The target is a bacterial cobalamin adenosyltransferase.

Target sequence: MSAPTFAPPTVSAALARTLLDTAVAASEVHGQASAIAVVDNSGVLKGFVRMDGAALLTVQIAQDKAYTAASFGLATHEWHDFIKDDAPLADGIVHTSRLVVFGGGYPIRVGGAVVGGIGVSGGHYSDDMKIATAALADAGYPA

Starting minibinder: SQNEEDSRVASELYERAELMLEELEHEPTWKVKAAAENLFGFAQKHMDAIENSGDPRIAEVRRELEELFAEFVAAVEEDRREAAAQ

In silico complex, binder last:
Amino acid sequence: MSAPTFAPPTVSAALARTLLDTAVAASEVHGQASAIAVVDNSGVLKGFVRMDGAALLTVQIAQDKAYTAASFGLATHEWHDFIKDDAPLADGIVHTSRLVVFGGGYPIRVGGAVVGGIGVSGGHYSDDMKIATAALADAGYPA
Amino acid sequence: SQNEEDSRVASELYERAELMLEELEHEPTWKVKAAAENLFGFAQKHMDAIENSGDPRIAEVRRELEELFAEFVAAVEEDRREAAAQ
Repeated sequence: MSAPTFAPPTVSAALARTLLDTAVAASEVHGQASAIAVVDNSGVLKGFVRMDGAALLTVQIAQDKAYTAASFGLATHEWHDFIKDDAPLADGIVHTSRLVVFGGGYPIRVGGAVVGGIGVSGGHYSDDMKIATAALADAGYPA
Repeated sequence: SQNEEDSRVASELYERAELMLEELEHEPTWKVKAAAENLFGFAQKHMDAIENSGDPRIAEVRRELEELFAEFVAAVEEDRREAAAQ
């Protein structure tokens, strides 16, 4: 008989804090005031920092990016390839709450498992992507 | 002077974008979120130039803000049309 429960790995508070620190450092290197969010494997907020000067809207966007990445196990920019040639899908998902399909969100992977998500918002999404990938690499879990 | 005019226009675009976002009566679509992130992120990165009309970069900053603002307006108008059609 199969077990009635299972215990998938999820990001620890310690790793979440490390990722917040490496993302702040990467944001400083890029001259960007960012909001950074880490969510666990269920998409629930695990850690968050808003750098001084990060715009109010980036608070929501960073969390949405982290949530999206954890939920689908895909970086948020990877969605573009799925939807660009599927008009019904592209039109439908534009209204999906919390779904973000532009860059700056990445799944956190440990040992091949998606254990959570990280999201960075504070500038152009290409800069958000550079910051997020640098943060993951500096924490020892490159995207 | 032209630099003073460029600084004033850049400040006005920033303020108009803030107002447009505050007036939305529903959660913004991801297209609005992306356009807002680009516009406000750029503006914050260059706020010193926007607030200092003597900065030699202000003409370029204004031009980029105008482009980002146009993209933001288009996204918000699409959002409003979609919301009204429901």

Every structure and binding outcome described here comes from computation, and none was measured in an experiment.

## Mutant 1: L21A+E78R

Leu21, in the binder's first helix, rested against the target's Leu57, while Glu78, in the third helix, had no lasting contact with the target. The mutant ranked better than the starting design and became the running best.

Ala21 still reached Leu57, and Arg78 stayed out of the interface. The binder's Glu22 and Leu24 now met the target's Leu56 and Leu57, respectively, and its Gln44 hydrogen-bonded to the backbone of target Ala33. A smaller side chain at 21 may have let the helix settle closer, although the two changes were not tested separately.

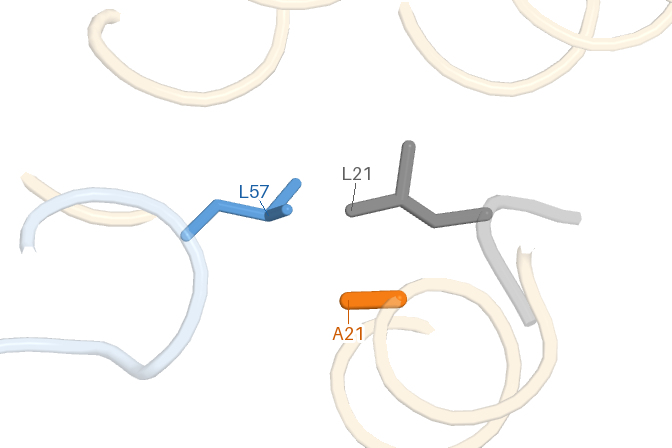
L21A beside target Leu57, with the old side chain in gray, the new one in orange and the target's residues in blue. Each close-up shows one of several predicted models, with close polar atoms joined by dashes; the description keeps to bonds found in a majority of the models.

## Mutant 2: W30M

Trp30, in the binder's second helix, lay on a hydrophobic patch formed by the target's Val94, Val101 and Phe102. With methionine there, the ranking was essentially unchanged, and the running best kept its tryptophan.

Met30 held on to both valines and traded Phe102 for Leu99, while the binder's Glu37 picked up contact with Phe102. The patch seems to accept a flexible hydrophobic side chain about as well as a large aromatic one.

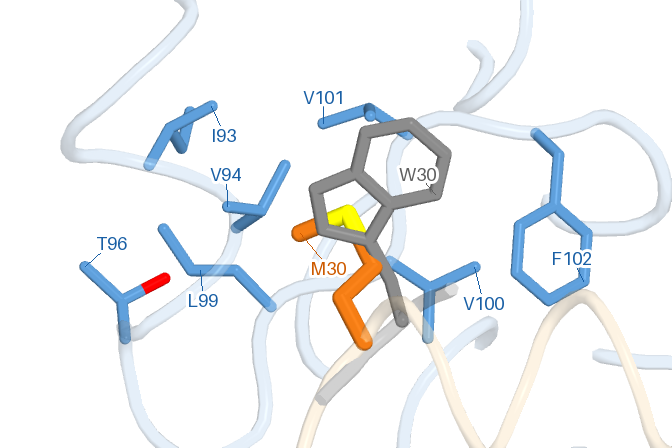
W30M among target residues including Val94, Leu99, Val101 and Phe102.

## Mutant 3: K33E

The binder's Lys33, also in the second helix, lay against the target's Ile61 and Phe102 and formed a salt bridge with Asp64. Reversing its charge was predicted to impair binding severely, and the change was dropped.

The calculation could not place this mutant reliably on the target. Lysine offers a hydrocarbon stem to nonpolar neighbors and a positive tip to Asp64. Glutamate probably suffered because it replaced that attraction with repulsion.

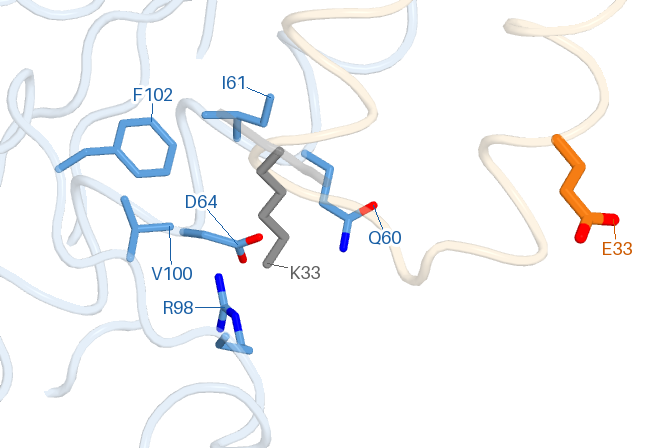
K33E laid onto the earlier design's pose, near target Ile61, Asp64 and Phe102.

## Mutant 4: K31R+A36L

In the binder's second helix, Lys31 had been touching the target's Val94, and Ala36 its Leu57. The calculation strongly disfavored this pair of changes, so neither was kept.

No dependable binding geometry emerged. Leucine may have been too large for the space beside Leu57, but the bulkier tip of arginine at 31 could also have contributed.

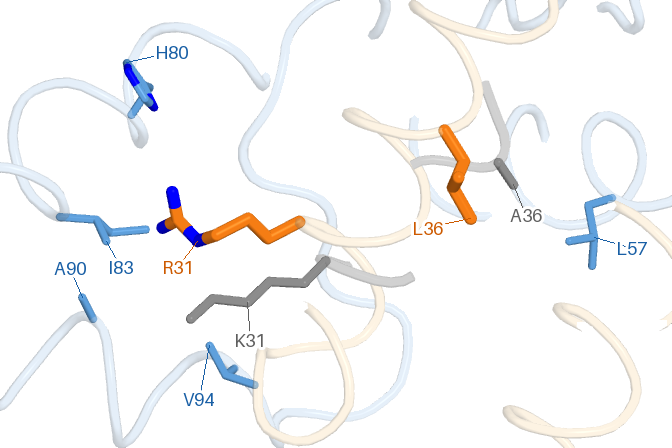
K31R+A36L laid onto the earlier design's pose, with target residues including Leu57, Ile83 and Val94.

## Mutant 5: K45S

Lys45, farther along the binder's second helix, formed a salt bridge with the target's Asp127. The modelled interaction got weaker with serine in its place, and the lysine stayed.

Ser45 made no persistent contact with the target. The binder's Glu37 gained a hydrogen bond to the backbone of target Tyr125 but stopped packing against Ser121. Losing the charge pair is the simplest explanation, since serine is both short and neutral.

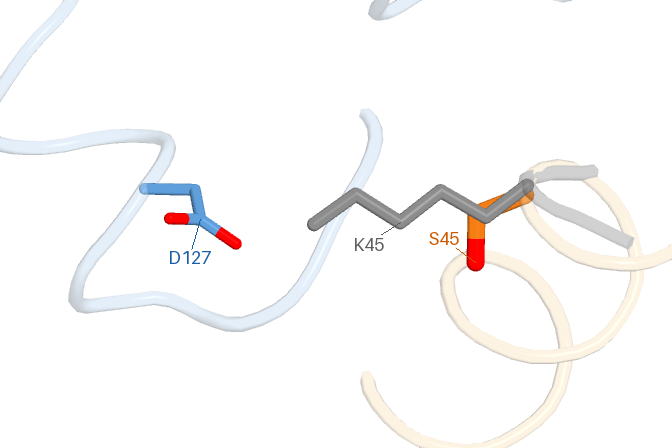
K45S near target Asp127.

## Mutant 6: A34N

The binder's Ala34 sat against the target's Phe102, a loop residue it shared with Trp30 and Lys33. Asparagine was predicted to improve binding, and A34N joined L21A+E78R in the running best.

Asn34 also leaned on Phe102. Elsewhere, binder Glu22 loosened its contact with target Leu56, and binder Gln44 lost its hydrogen bonds to the backbone of target Ala33 and Gly53. The larger side chain may cover the aromatic ring better, but the contacts do not really explain the gain.

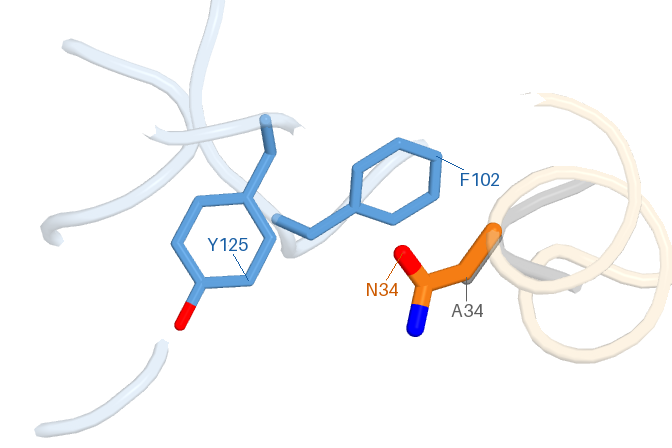
A34N with target Phe102 and Tyr125.

## Mutant 7: W30M+K33E

Two earlier changes were combined on the new running best, where Trp30 still covered the target's Val94, Val101 and Phe102, and Lys33 still touched Ile61 and Phe102 and paired with Asp64. The mutant ranked far worse and was set aside.

Its position on the target was uncertain. Because W30M alone had been neutral and K33E alone very damaging, the charge reversal was the likely cause.

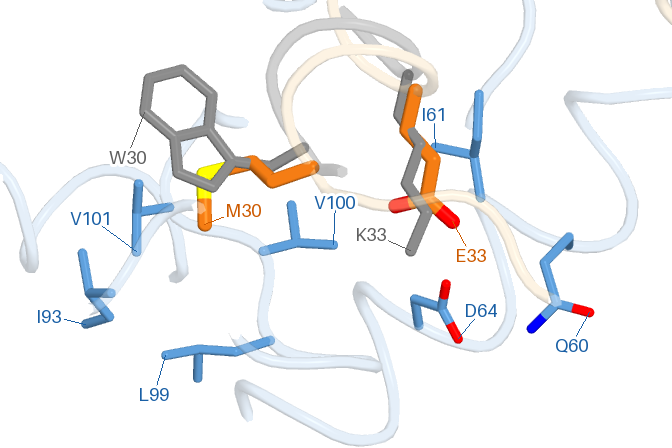
W30M+K33E with target residues including Ile61, Asp64, Leu99 and Val101.

## Mutant 8: N34G+E37T

The binder's Asn34 contacted target Phe102. One helical turn away, Glu37 nestled against the target's Ile61 and Ser121, hydrogen-bonded to that serine and formed a salt bridge with Lys65, despite the like charge of nearby Asp128. Together, the changes were predicted to destabilize the complex greatly, and both were discarded.

The model offered no trustworthy arrangement to inspect. Threonine lacks the charge and reach to pair with Lys65, and glycine leaves no side chain for Phe102. Both also suit helices poorly, so either could have been responsible.

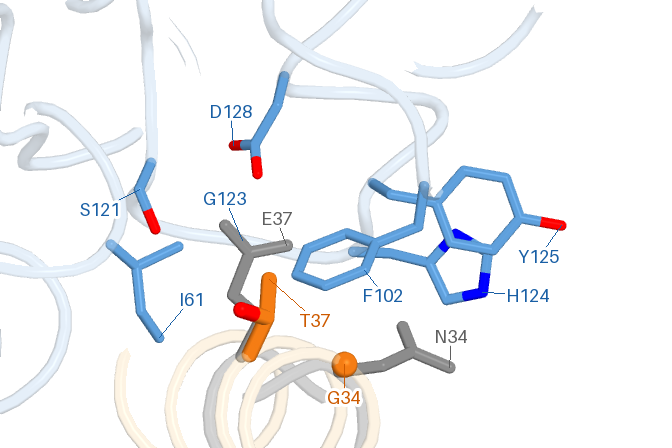
N34G+E37T with target residues including Ile61, Phe102, Ser121 and Asp128.

## Mutant 9: K33R+F72L

This mutant altered the binder's Lys33, the partner of target Ile61, Asp64 and Phe102, along with Phe72, which reached from the third helix to target Leu57. The modelled interaction became much weaker, leaving the running best as it was.

No well-defined complex was found, even though position 33 remained positive. Arginine's broad tip might fit poorly where lysine's fits well. Alternatively, shrinking Phe72 might have removed support for Leu57 or loosened the binder's own helical bundle.

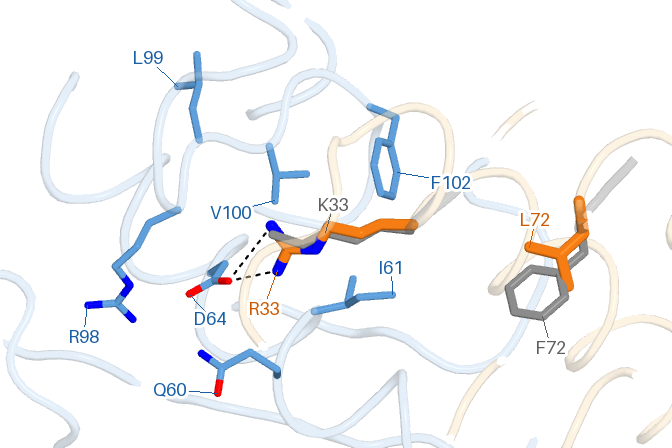
K33R+F72L with target residues including Ile61, Asp64 and Phe102.

## Mutant 10: A21G+K33G

Glycine replaced both the binder's Ala21, which touched target Leu57, and its Lys33, which spanned Ile61, Phe102 and Asp64. This design was heavily disfavored by the calculation and went no further.

The binder could not be positioned with any certainty. Removing these side chains takes away nonpolar contact and the salt bridge, and glycine's flexibility could also weaken both helices. Their separate costs are unknown.

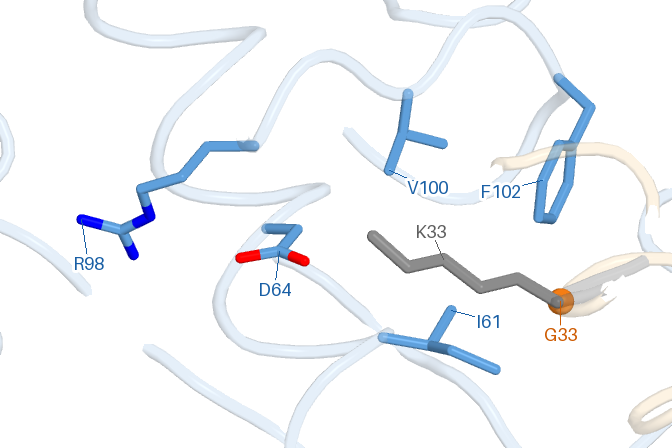
K33G near target Ile61, Asp64 and Phe102.

## Mutant 11: K33Q+N34I

The binder's neighboring Lys33 and Asn34 both touched target Phe102, with the lysine also reaching Ile61 and Asp64. A large loss of binding was predicted for the mutant, so both residues were retained as they were.

The predicted placement was too doubtful to interpret. Glutamine can hydrogen-bond but cannot form a salt bridge with Asp64, and branched isoleucine may have crowded Phe102. Either effect would fit the result.

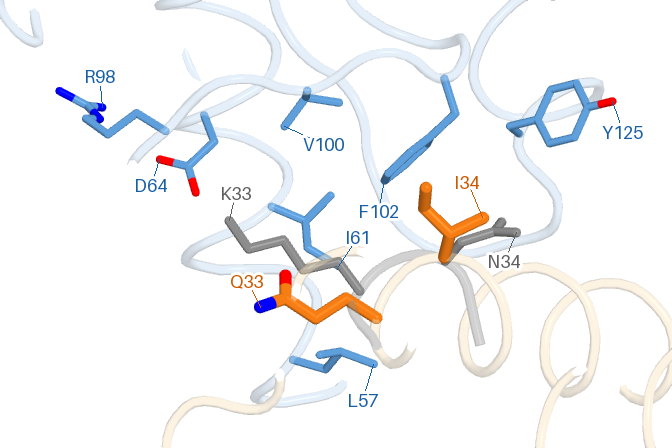
K33Q+N34I with target residues including Ile61, Asp64, Phe102 and Tyr125.

## Mutant 12: E22W+K33L

Glu22, in the binder's first helix, only grazed target Leu56, whereas Lys33 was engaged with Ile61, Phe102 and Asp64. The pair ranked far below the running best and was not carried forward.

The calculation did not settle on a convincing complex. Leucine could in principle suit Ile61 and Phe102, but it offers Asp64 no charge partner. A bulky tryptophan near Leu56 may have added a problem of its own.

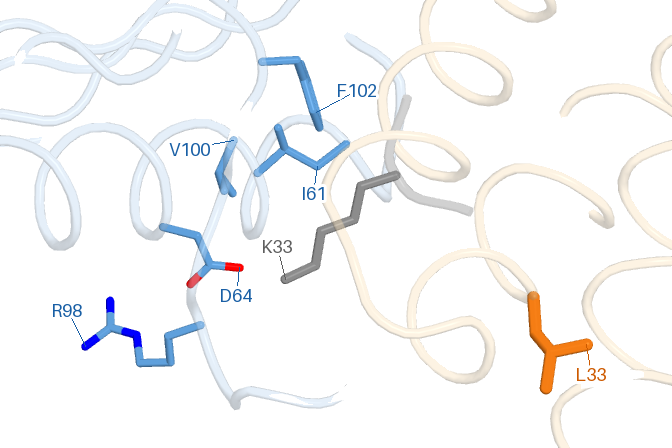
K33L laid onto the earlier design's pose, near target Ile61, Asp64 and Phe102.

## Mutant 13: G41A+Q44L

In the binder's second helix, Gly41 brushed the target's Gly122 and Gly123, and Gln44 lay against target Ala33. These changes were predicted to destabilize the complex severely, and neither was adopted.

No reliable structure of the complex resulted. Glycines facing one another let backbones approach closely, so even alanine's methyl group may have been too much. Leucine at 44 also gives up the amide that had bonded to the target's backbone in earlier designs.

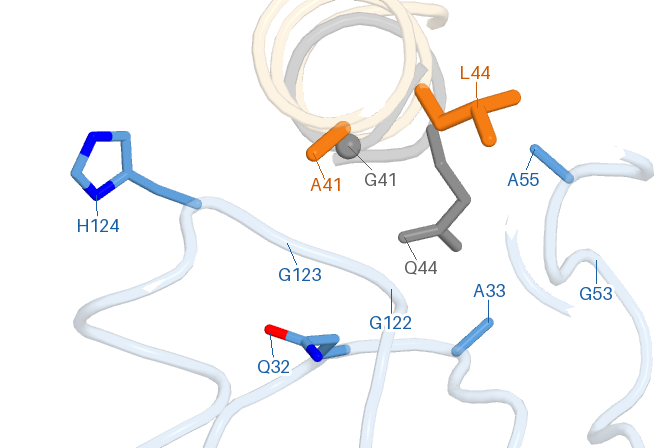
G41A+Q44L with target residues including Ala33, Gly53, Gly122 and Gly123.

## Mutant 14: E37K+N38S

The binder's Glu37 paired with target Lys65, touched Ile61 and hydrogen-bonded to Ser121, with Asp128 close by. Its neighbor Asn38 made only glancing contact with target His124. Predicted binding fell sharply, and the running best stood.

The mutant's orientation on the target was unresolved. Although lysine at 37 might have been attracted to Asp128, it would also face the positive Lys65. That reversal seems a likelier cause than the loss of Asn38's marginal contact, though it was not isolated.

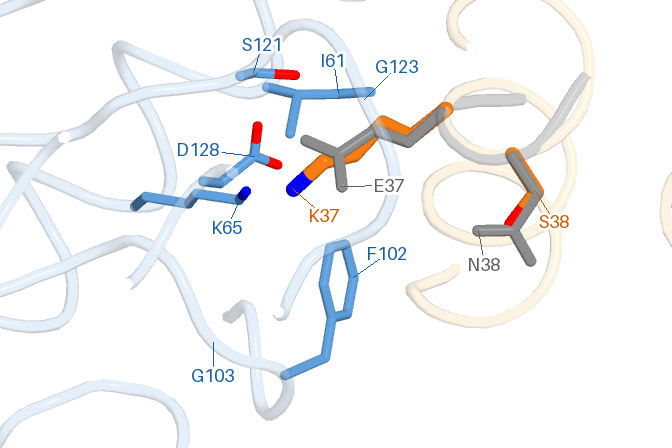
E37K+N38S laid onto the earlier design's pose, with target residues including Ile61, Lys65, Ser121 and Asp128.

## Mutant 15: F40Y+F42S

Phe40, in the binder's second helix, rested on the target's Ala55, while Phe42 had no consistent target contact. The calculation favored this mutant, which became the running best.

Tyr40 kept Ala55 and also reached Thr58, and Ser42 remained outside the interface. The binder's Glu18 now touched target Ala55 and hydrogen-bonded to the backbone of Leu56, while the backbones of binder Glu37 and target His124 formed a hydrogen bond. Some packing was lost at binder Ala36, Glu37 and Gln44. Tyrosine's hydroxyl may suit the partly polar surface at Thr58, but an indirect effect of F42S cannot be excluded.

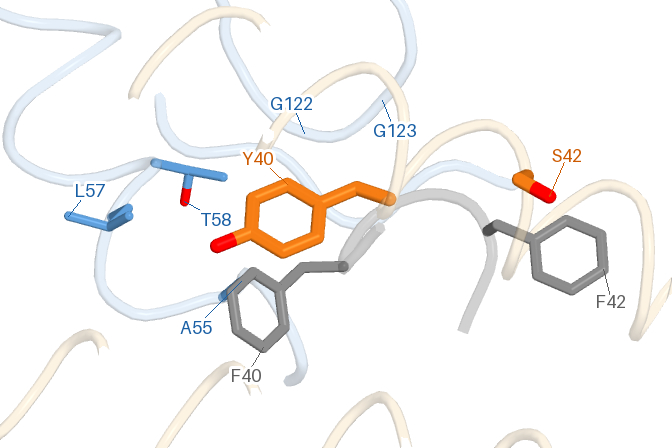
F40Y+F42S with target residues including Ala55, Leu57 and Thr58.

## Mutant 16: W30M+K33E

This pair returned on a binder now carrying F40Y+F42S. Trp30 still lay on the target's Val94, Val101 and Phe102, and Lys33 on Ile61 and Phe102, salt-bridged to Asp64. The mutant ranked worse than the running best and was not kept.

This time the complex could be inspected. Met30 touched both valines, and Glu33 still met Ile61 and Phe102 but put its negative charge near Asp64. The binder's adjacent loop shifted its contacts: Glu27 lost its hydrogen bonds to target Ser97 and Arg98, Thr29 left Val94, and Pro28 met Leu57 and Gln60. The surviving packing at 33 points to charge as the main problem, and the newer background may have cushioned the loss.

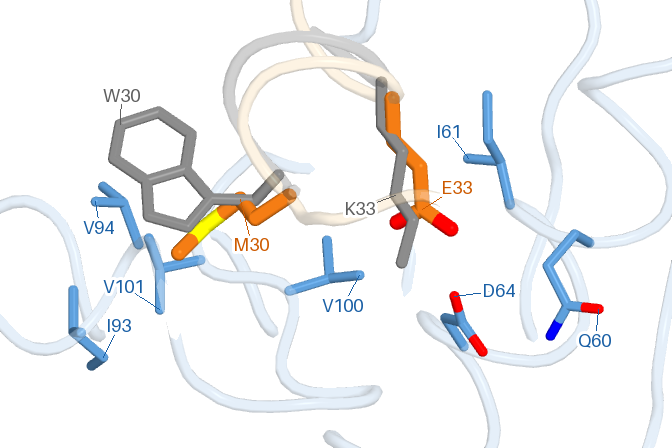
W30M+K33E with target residues including Ile61, Asp64, Val94 and Val101.

## What the predictions favor

The best design overall was mutant 15, carrying L21A+A34N+F40Y+F42S+E78R. It ranked far better than the start, and its interface was predicted with confidence.

Final sequence: SQNEEDSRVASELYERAELMAEELEHEPTWKVKNAAENLYGSAQKHMDAIENSGDPRIAEVRRELEELFAEFVAAVERDRREAAAQ

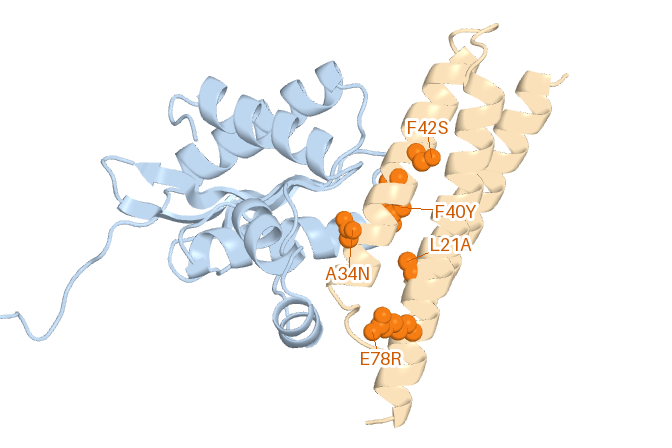
The final complex, with the target in pale blue, the binder in pale orange and the side chains that differ from the start as orange spheres.

The predictions favor an interface built on the binder's second helix, with Lys33 facing target Asp64 and Glu37 facing target Lys65 and Ser121, both resting on Ile61 and Phe102. Every mutant that altered either residue ranked lower, though only K33E was tested alone. Lysine was also preferred to serine at 45, although its salt bridge to target Asp127 was not among the final design's contacts.

Around those charges, the models favor a sizeable hydrophobic side chain at 30, tryptophan or methionine, for the target's Val94 and Val101, and asparagine over alanine at 34 beside Phe102. The best design also placed Ala21 and Phe72 against target Leu57, and Tyr40 against Ala55 and Thr58. Hydrogen bonds from binder Glu18 and Glu27 to the target's backbone completed the edges.

The clearest thing to avoid is a negative charge at 33. On the less certain evidence of paired changes, the predictions also argue against neutral residues at 33, losing the acid at 37, adding bulk at 36 or 41, and introducing glycine at helical positions that contact the target.